# Reading the interface of a minibinder and a DUF4864 domain-containing protein

The target is a DUF4864 domain-containing protein from Hyphomicrobiales, or possibly one domain of it: MEPPLPISLEQALYLIRSTLLTLNDANRSGNYTVLHDLAAPDFQAQNSAADLGENFSDLRRRNFDLYGAALLAPQFTETPALDQNGLLRLVGYFPTKPQQIKFDLVFQVVGGQWRLIAIAVATPEAAQTAAQ

The starting design is an 84-residue minibinder: GGLYEFARASPEAKEAMELLREVRSEEEVEELRRRLRRLGIADRYEFRVEMDEEGRARMSASPGVSDEDLREVVREIRRFLRER

The two are predicted to dock like this:
Amino acid sequence: MEPPLPISLEQALYLIRSTLLTLNDANRSGNYTVLHDLAAPDFQAQNSAADLGENFSDLRRRNFDLYGAALLAPQFTETPALDQNGLLRLVGYFPTKPQQIKFDLVFQVVGGQWRLIAIAVATPEAAQTAAQ
Amino acid sequence: GGLYEFARASPEAKEAMELLREVRSEEEVEELRRRLRRLGIADRYEFRVEMDEEGRARMSASPGVSDEDLREVVREIRRFLRER
């Protein structure tokens, strides 16, 4: 039995937008300490700020701008839910062009706050030949 | 552009990435890629090992890759490094 979702859609959107814009600022500045320090302790232990810079180096090299995560509504590809361990997983994409912002984010409650435990971002090509 | 860049709280992911620093050539990446395909993980997770533009071996995978499958990846990378 899945536990009920303990946050509103608006809170989920806040977590998605805040996390992706923090990554965007890190990619623009080369400074990943804010992303690191906002994450859960277990994430911090496994990923230094330097590790994060290496992990997201392709987005940074391309100067890929994630600001569309602030401006558009995302499309969820999995219903937001808690897993068996109480972790919140948020999966979807923002329909930017020519490349989408595809995200998969996992959060853990730490001290009453949802803190990042996993982040994945991809930028697949938006479909150019799809017709309705 | 369809492969994820990612970070997660996973000792197995960290170890796999650290071990990949020891891989130094495209020939080694291609052989390791062949070994990892035999595990069957690549098809389930879009799992890849590639050489980046800076000459470093990197891995990427969809976010659903399990810790169990990552443990198998770690074991295979270790075996490869011992045997080369």

The site is a target strand, Ile117 to Thr123, flanked by helices bearing Phe43, Phe56, Asp58 and Leu59. The binder lays its first strand alongside it, joined by backbone hydrogen bonds. Every complex here is modelled, and every binding outcome is a prediction drawn from those models, not a measurement. All mutations are in the binder.

## The first strand and its neighbours

What happens if we change Gly1 to Tyr, Ala9 to Val and Pro11 to Met? The variant is inferior to the starting design by the score. Originally, Gly1 hydrogen-bonds to target Thr123, Ala9 nestles against target Asp42, Phe43 and Ile117, and Pro11 meets target Gln46. Larger residues may crowd these spots, but the new complex is too uncertain to tell.

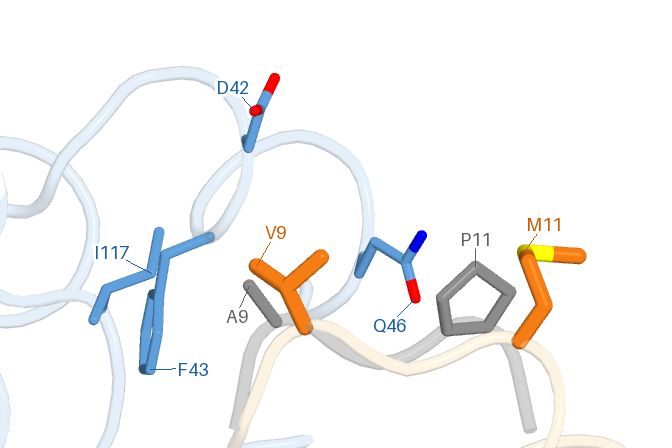
Ala9 to Val and Pro11 to Met, with old side chains gray, new ones orange, and target Asp42, Phe43, Gln46 and Ile117 blue. The close-ups each come from a single predicted structure, whose polar contacts are dashed; a bond that most other predictions lack is treated as absent in the text.

How about Ser10 to Thr, Glu22 to Arg and Glu54 to Asp? Together they are expected to hurt. Ser10 only grazes target Gln46, and neither glutamate has a lasting contact. The variant cannot be placed reliably, and the old contacts do not explain the loss.

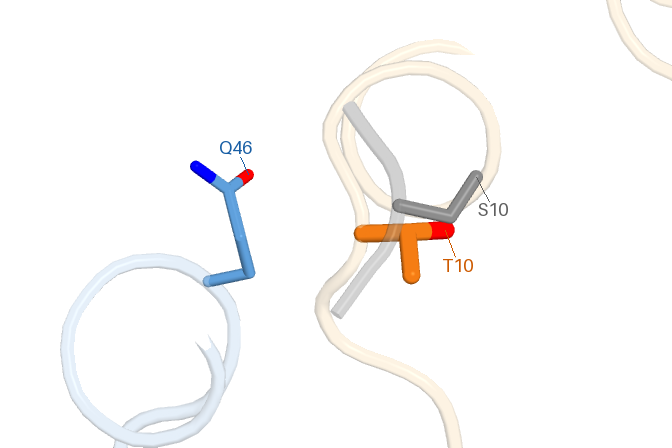
Ser10 to Thr beside target Gln46, with the variant overlaid on the earlier pose.

What do Glu5 to Lys, Phe6 to Tyr and Ala9 to Met do? The modelled interaction gets weaker. Glu5 lies near the like charge of target Asp58, so lysine might seem attractive, but the position also touches the ring of target Phe56. Phe6 rests on target Ala120, and methionine needs much more room than Ala9. Without a dependable pose, we cannot say which change matters.

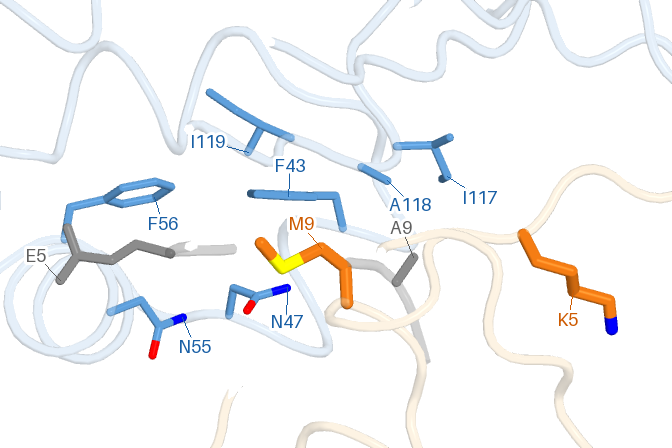
Glu5 to Lys and Ala9 to Met, overlaid on the earlier pose near target Phe43, Asn55, Phe56 and Ile117.

Where do Glu5 to Ser, Phe6 to Asn and Arg21 to Thr take us? This variant is less likely to bind, by the model, and its placement is unresolved. Arg21 only brushes target Glu54 to begin with. The small polar replacements on the strand plausibly offer less surface to target Phe56 and Ala120.

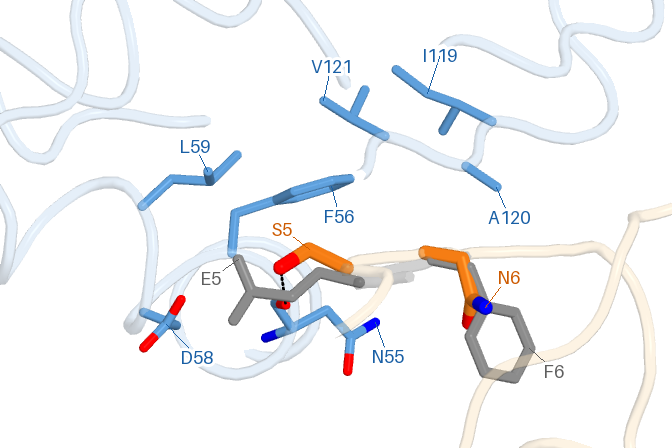
Glu5 to Ser and Phe6 to Asn, with target Asn55, Phe56, Asp58 and Ala120.

And Leu3 to Ile, Ala9 to Ile and Arg56 to Phe? The result is inferior by the score, so the starting design stands. Leu3 and Arg56 scarcely reach the target, whereas Ala9 is closely surrounded. A branched side chain may fit poorly there, though no trustworthy pose confirms it.

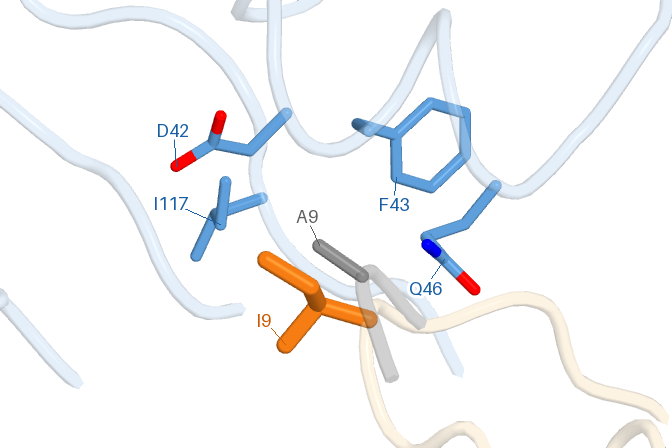
Ala9 to Ile among target Asp42, Phe43, Gln46 and Ile117.

What would you expect from Tyr4 to Trp, Glu5 to Phe and Pro63 to Leu? The modelled interaction gets far stronger, and this becomes the best design so far, with all three mutations carried forward.

Phe5 keeps the backbone bond to target Val121 and lies against target Phe56, Asp58 and Leu59. It gives up the hydrogen bonds of the glutamate side chain, but also removes a negative charge beside Asp58, and a nonpolar ring probably suits this patch better. Trp4 still covers target Ala120 to Ala122, trading contact with target Lys102 for Asp104. From its loop, Leu63 retains proline's contacts with target Asp104 and Ala120 and adds Ala118 and Ile119.

Elsewhere, binder Leu3 gains a backbone bond to target Thr123, and binder Arg21 and Arg48 form salt bridges with target Glu54 and Glu125, respectively. Binder Glu53 and Arg58 lose some contact. Because the mutations arrive together, none can take sole credit.

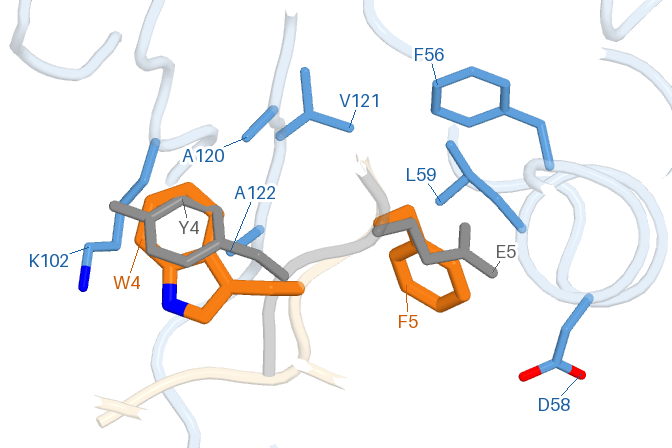
Glu5 to Phe and Tyr4 to Trp, with target Phe56, Asp58, Leu59, Lys102 and Ala120 to Ala122.

## The strand's side chains and the acidic loop

How does this design respond to Trp4 to Tyr, Asp52 to Tyr and Glu54 to Tyr? It becomes far less likely to bind, by the model. Tyr4 hydrogen-bonds to target Lys102 but loses tryptophan's contacts with target Asp104, Ala120 and Val121. Replacing the two acids also removes their salt bridges to target Arg61. Lost packing and lost charge pairing could both contribute.

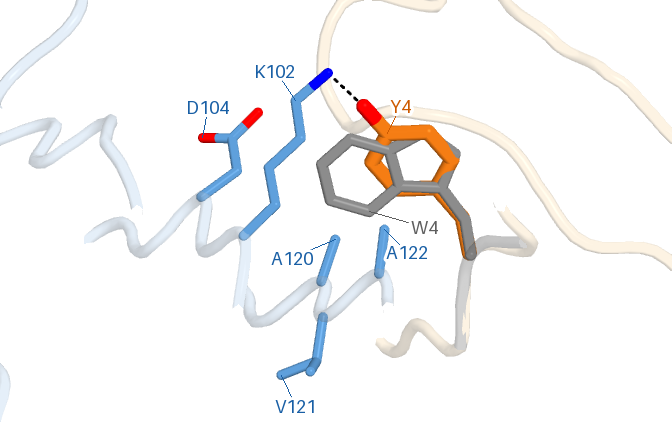
Trp4 to Tyr beside target Lys102, Asp104 and Ala120 to Ala122.

What follows from Leu3 to Val, Trp4 to Leu and Glu53 to Asp? They are expected to hurt a great deal. Val3 preserves the backbone bond to target Thr123 but no longer touches target Arg62. Of tryptophan's partners, Leu4 reaches only target Ala122, while the shorter Asp53 loses the salt bridge to target Arg61. Each side chain shrinks, which suggests that reach matters here.

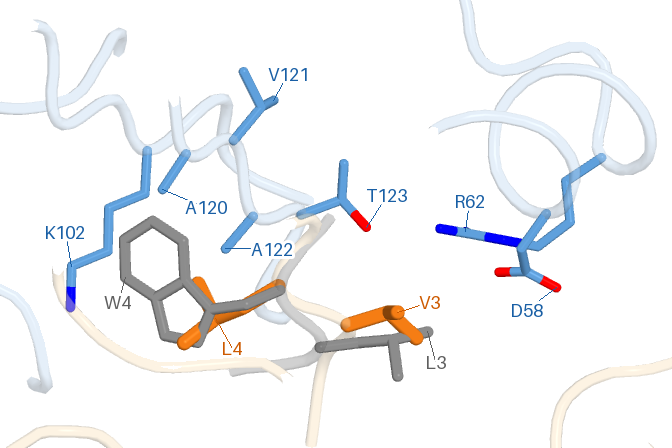
Leu3 to Val and Trp4 to Leu, with target Arg62 and Ala120 to Thr123.

Now, what of Phe5 to Tyr, Arg21 to Val and Glu46 to Asp? By the score, the variant is far inferior to the best design so far. Tyr5 keeps the ring contacts and adds hydrogen bonds to target Asp58 and Arg62. However, Val21 loses the salt bridge to target Glu54, the binder shifts, and its contacts with target Gln46 go, as does Leu3's bond to target Thr123. Binder position 46 has no stable contact either way.

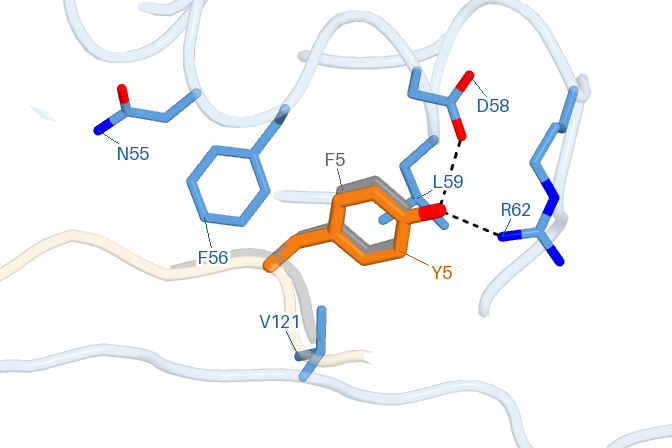
Phe5 to Tyr among target Phe56, Asp58, Leu59 and Arg62.

What if Phe5 to Tyr comes with Arg8 to Glu and Glu53 to Ile? The modelled interaction weakens. Tyr5 makes the same added hydrogen bonds, and Glu8 keeps arginine's contacts with target Asn47 and Ala118. Ile53 touches target Arg61 but cannot pair with its charge, and the links from binder Leu3 to target Thr123 and binder Arg48 to target Glu125 disappear. A hydroxyl must give up water to make new bonds, so its net benefit may be small.

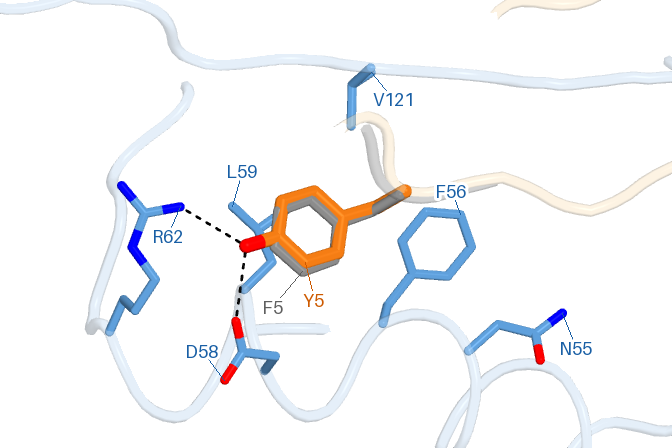
Phe5 to Tyr, with target Asn55, Phe56, Asp58, Arg62 and Val121.

## The first helix and the ends of the strand

How do Lys14 to Ala, Met17 to Glu and Glu54 to Met fare? They leave the design far inferior by the score. The binder's helix loses Lys14's contact with target Gln46 and Met17's with target Asn55. Met54 still leans on target Arg61, but without a salt bridge. Contacts outside the paired strands appear to count too.

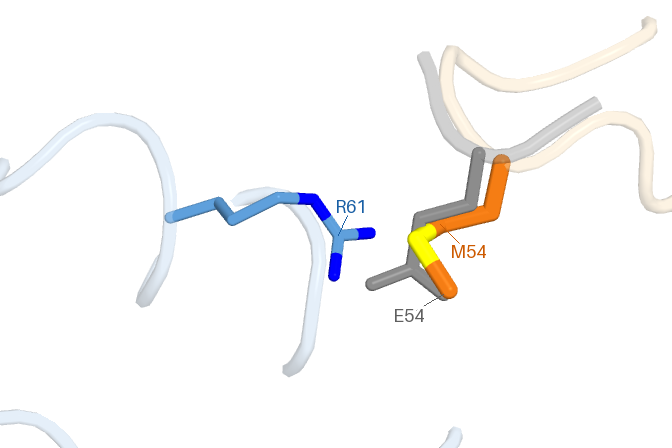
Binder Glu54 to Met beside target Arg61.

What is the effect of Phe6 to Ala, Ala9 to Lys and Glu53 to Asp? Binding becomes much less likely, by the model. Lys9 gains a salt bridge to target Asp42, yet loses contact with target Phe43 and the backbone bond to target Ile117, perhaps because its length disturbs the strand pairing. Ala6 keeps phenylalanine's partners with a much smaller side chain, and Asp53 again fails to pair with target Arg61.

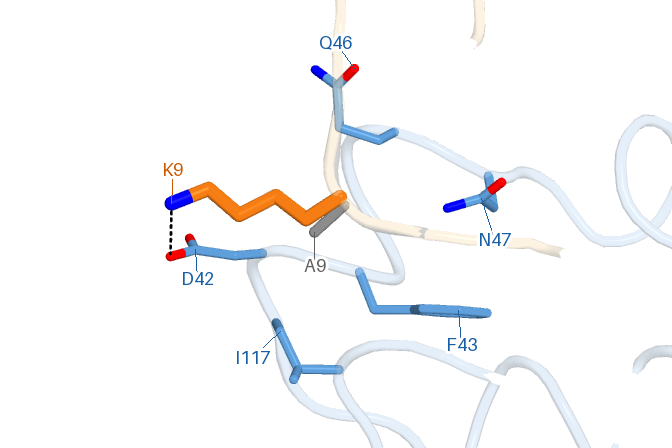
Ala9 to Lys near target Asp42, Phe43 and Ile117.

Which way do Gly2 to Arg, Phe5 to Tyr and Ala9 to Trp move things? The modelled interaction gets far weaker. Where glycine hardly meets the target, Arg2 touches target Ala122 and Lys102, bringing two positive charges together. Tyr5 again bonds to target Asp58 and Arg62. Trp9 holds the backbone bond to target Ile117 but loses target Phe43, so a larger side chain need not reach more partners.

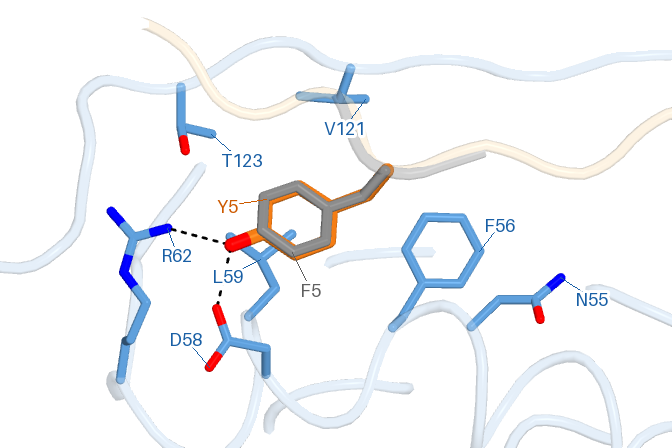
Phe5 to Tyr, with target Phe56, Asp58, Leu59, Arg62 and Thr123.

## The loop around position 63 and the nearby strands

What do you predict for Met59 to Leu, Gly64 to Glu and Glu72 to Ala? The variant is superior by the score and becomes the best design so far, so all three mutations are kept. The contacts do not explain why. Binder positions 59 and 72 have no persistent target partner, and position 64 exchanges a glancing contact with target Arg89 for a place near the like charge of target Glu78. An effect on the binder's own fold is possible but unproven.

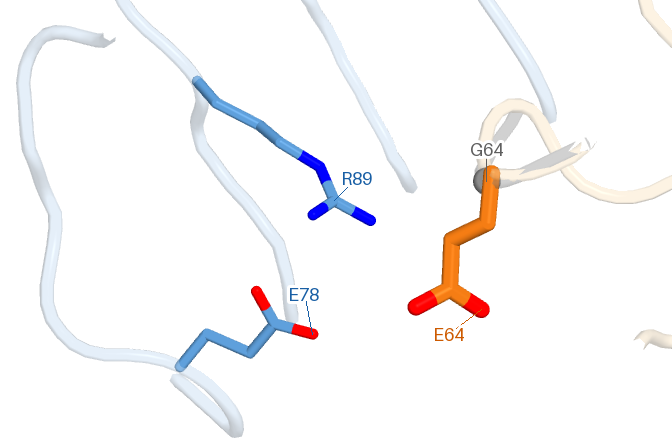
Gly64 to Glu, with target Glu78 and Arg89.

From here, what do Pro11 to Thr, Glu53 to Gln and Leu63 to Ala bring? They are expected to hurt badly, and the model finds no convincing arrangement. Gln53 removes a like charge near target Asp58. Against that, Pro11 is a partner of target Gln46, and alanine probably cannot span target Asp104, Ala118 and Ala120 as Leu63 does.

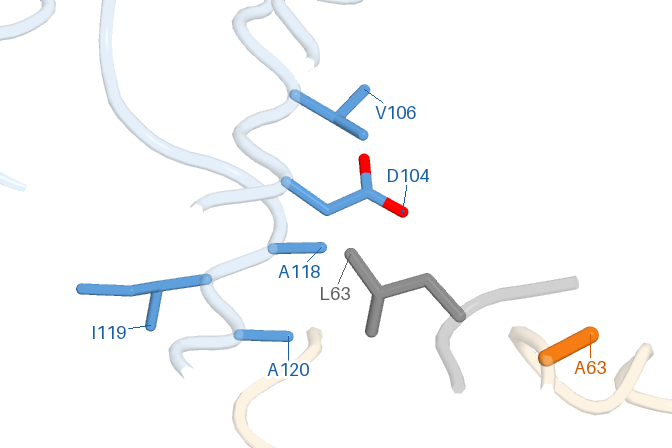
Leu63 to Ala, overlaid on the earlier pose near target Asp104, Val106, Ala118 and Ala120.

How about Asp52 to Lys, Glu54 to Trp and Leu63 to Phe? The model makes this variant far less likely to bind and leaves its position uncertain. In the best design so far, both acids only skim target Arg61. Lysine might repel that arginine, and a rigid ring might not fit leucine's place on the target sheet.

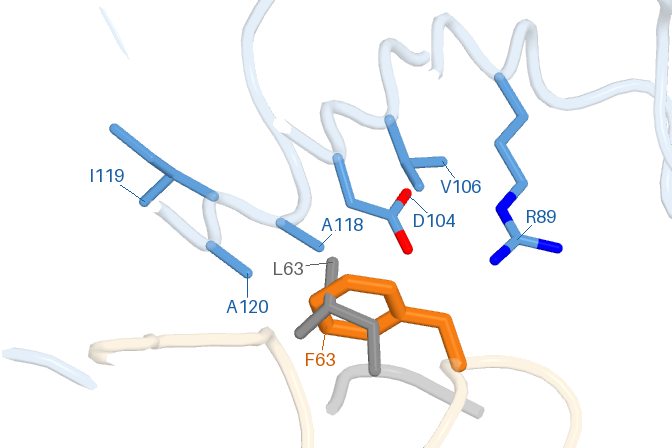
Leu63 to Phe, with target Arg89, Asp104, Val106 and Ala118 to Ala120.

What happens with Trp4 to Tyr, Phe5 to Glu and Leu63 to Pro? The variant is far inferior by the score, with no reliable pose. These mutations restore three starting residues, presumably returning an acid to the neighbourhood of target Asp58 and reducing nonpolar contact. The result supports Trp4, Phe5 and Leu63 as a group without separating their roles.

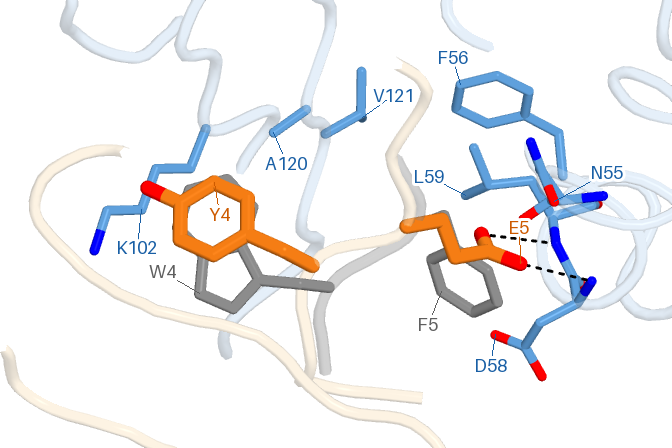
Phe5 to Glu and Trp4 to Tyr, with target Phe56, Asp58, Leu59, Lys102 and Ala120.

Where do Ser10 to Leu, Arg58 to Tyr and Glu64 to Trp lead? The modelled interaction gets weaker. Leu10, like serine, only grazes target Gln46. Binder Tyr58 gains packing and a hydrogen bond with target Asp58, while Trp64 sheds the negative charge and rests on target Glu78 and Arg89. Binder Glu18 now approaches the like charge of target Asp51, but the mostly favorable-looking contacts do not account for the result.

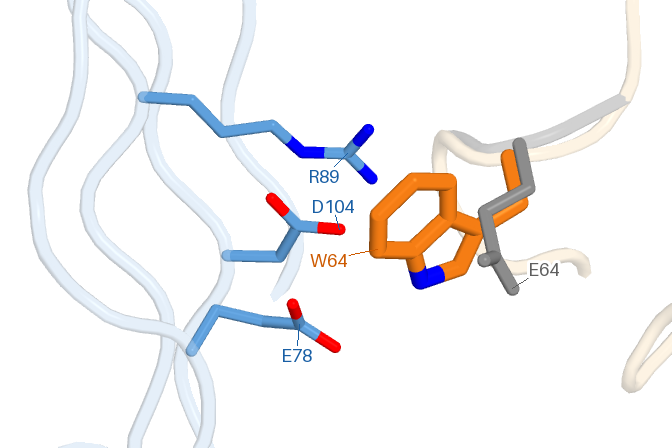
Glu64 to Trp near target Glu78, Arg89 and Asp104.

What would Phe6 to Asn, Ala7 to Leu and Ser10 to Thr do? They are expected to hurt severely. Ala7 faces target Phe43 and Phe56 while its backbone bonds to target Ile119, so leucine may push the strands apart. Asn6 also removes the ring lying over target Ala120, while Ser10 has little contact to lose. With no settled pose, these explanations remain inferences.

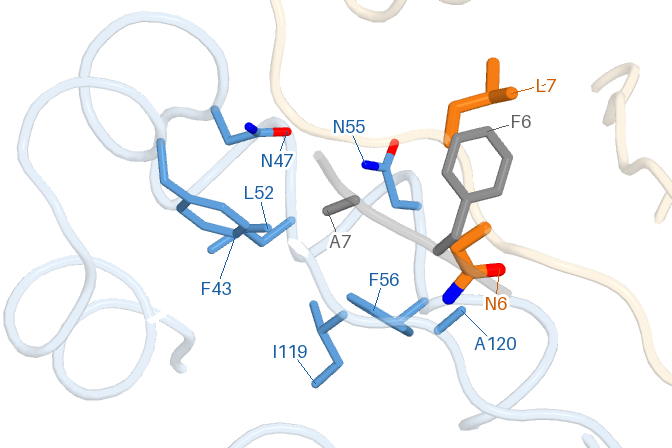
Phe6 to Asn and Ala7 to Leu, overlaid on the earlier pose near target Phe43, Phe56, Ile119 and Ala120.

## The whole interface

The best design overall is far superior to the start by the score, and its interface is modelled with confidence. It carries Tyr4 to Trp, Glu5 to Phe, Met59 to Leu, Pro63 to Leu, Gly64 to Glu and Glu72 to Ala.

Its sequence is: GGLWFFARASPEAKEAMELLREVRSEEEVEELRRRLRRLGIADRYEFRVEMDEEGRARLSASLEVSDEDLRAVVREIRRFLRER

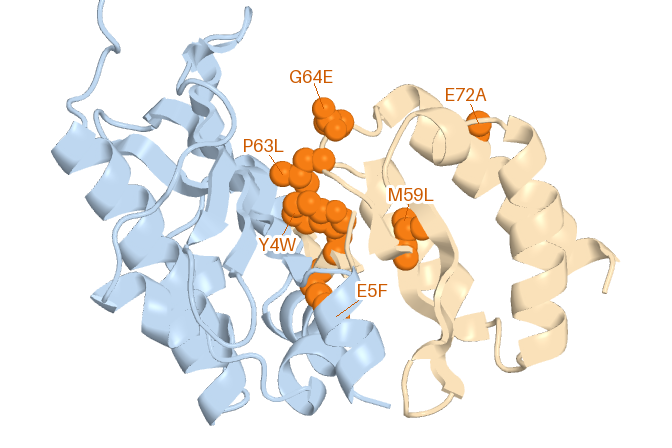
The final complex, with the target pale blue, the binder pale orange and side chains that differ from the start as orange spheres.

So what does this target want? The predictions favor an extended binder segment whose positions 3, 5, 7 and 9 make backbone hydrogen bonds to target Thr123, Val121, Ile119 and Ile117. Around it they favor a trio of side chains: a broad tryptophan at 4 over target Ala120 to Ala122, a nonpolar phenylalanine at 5 against target Phe56 and Leu59, and a medium-sized leucine at 63 on the target sheet. They also favor keeping the binder's Phe6 and its small alanines at 7 and 9, beside target Phe43. Binder Leu59, Glu64 and Ala72 are favored as a set, for reasons the contacts do not reveal.

Since every variant changes several residues, the cautions are inferences. The predictions argue against adding bulk at binder positions 7 or 9, shrinking 4 or 6, putting a charge or hydroxyl at 5, and exchanging Leu63 for something much smaller or aromatic. They also discourage stripping away the binder's helix contacts or its acids near target Arg61. An extra hydrogen bond or salt bridge does not by itself improve predicted binding, especially when strand pairing or close packing is lost alongside it.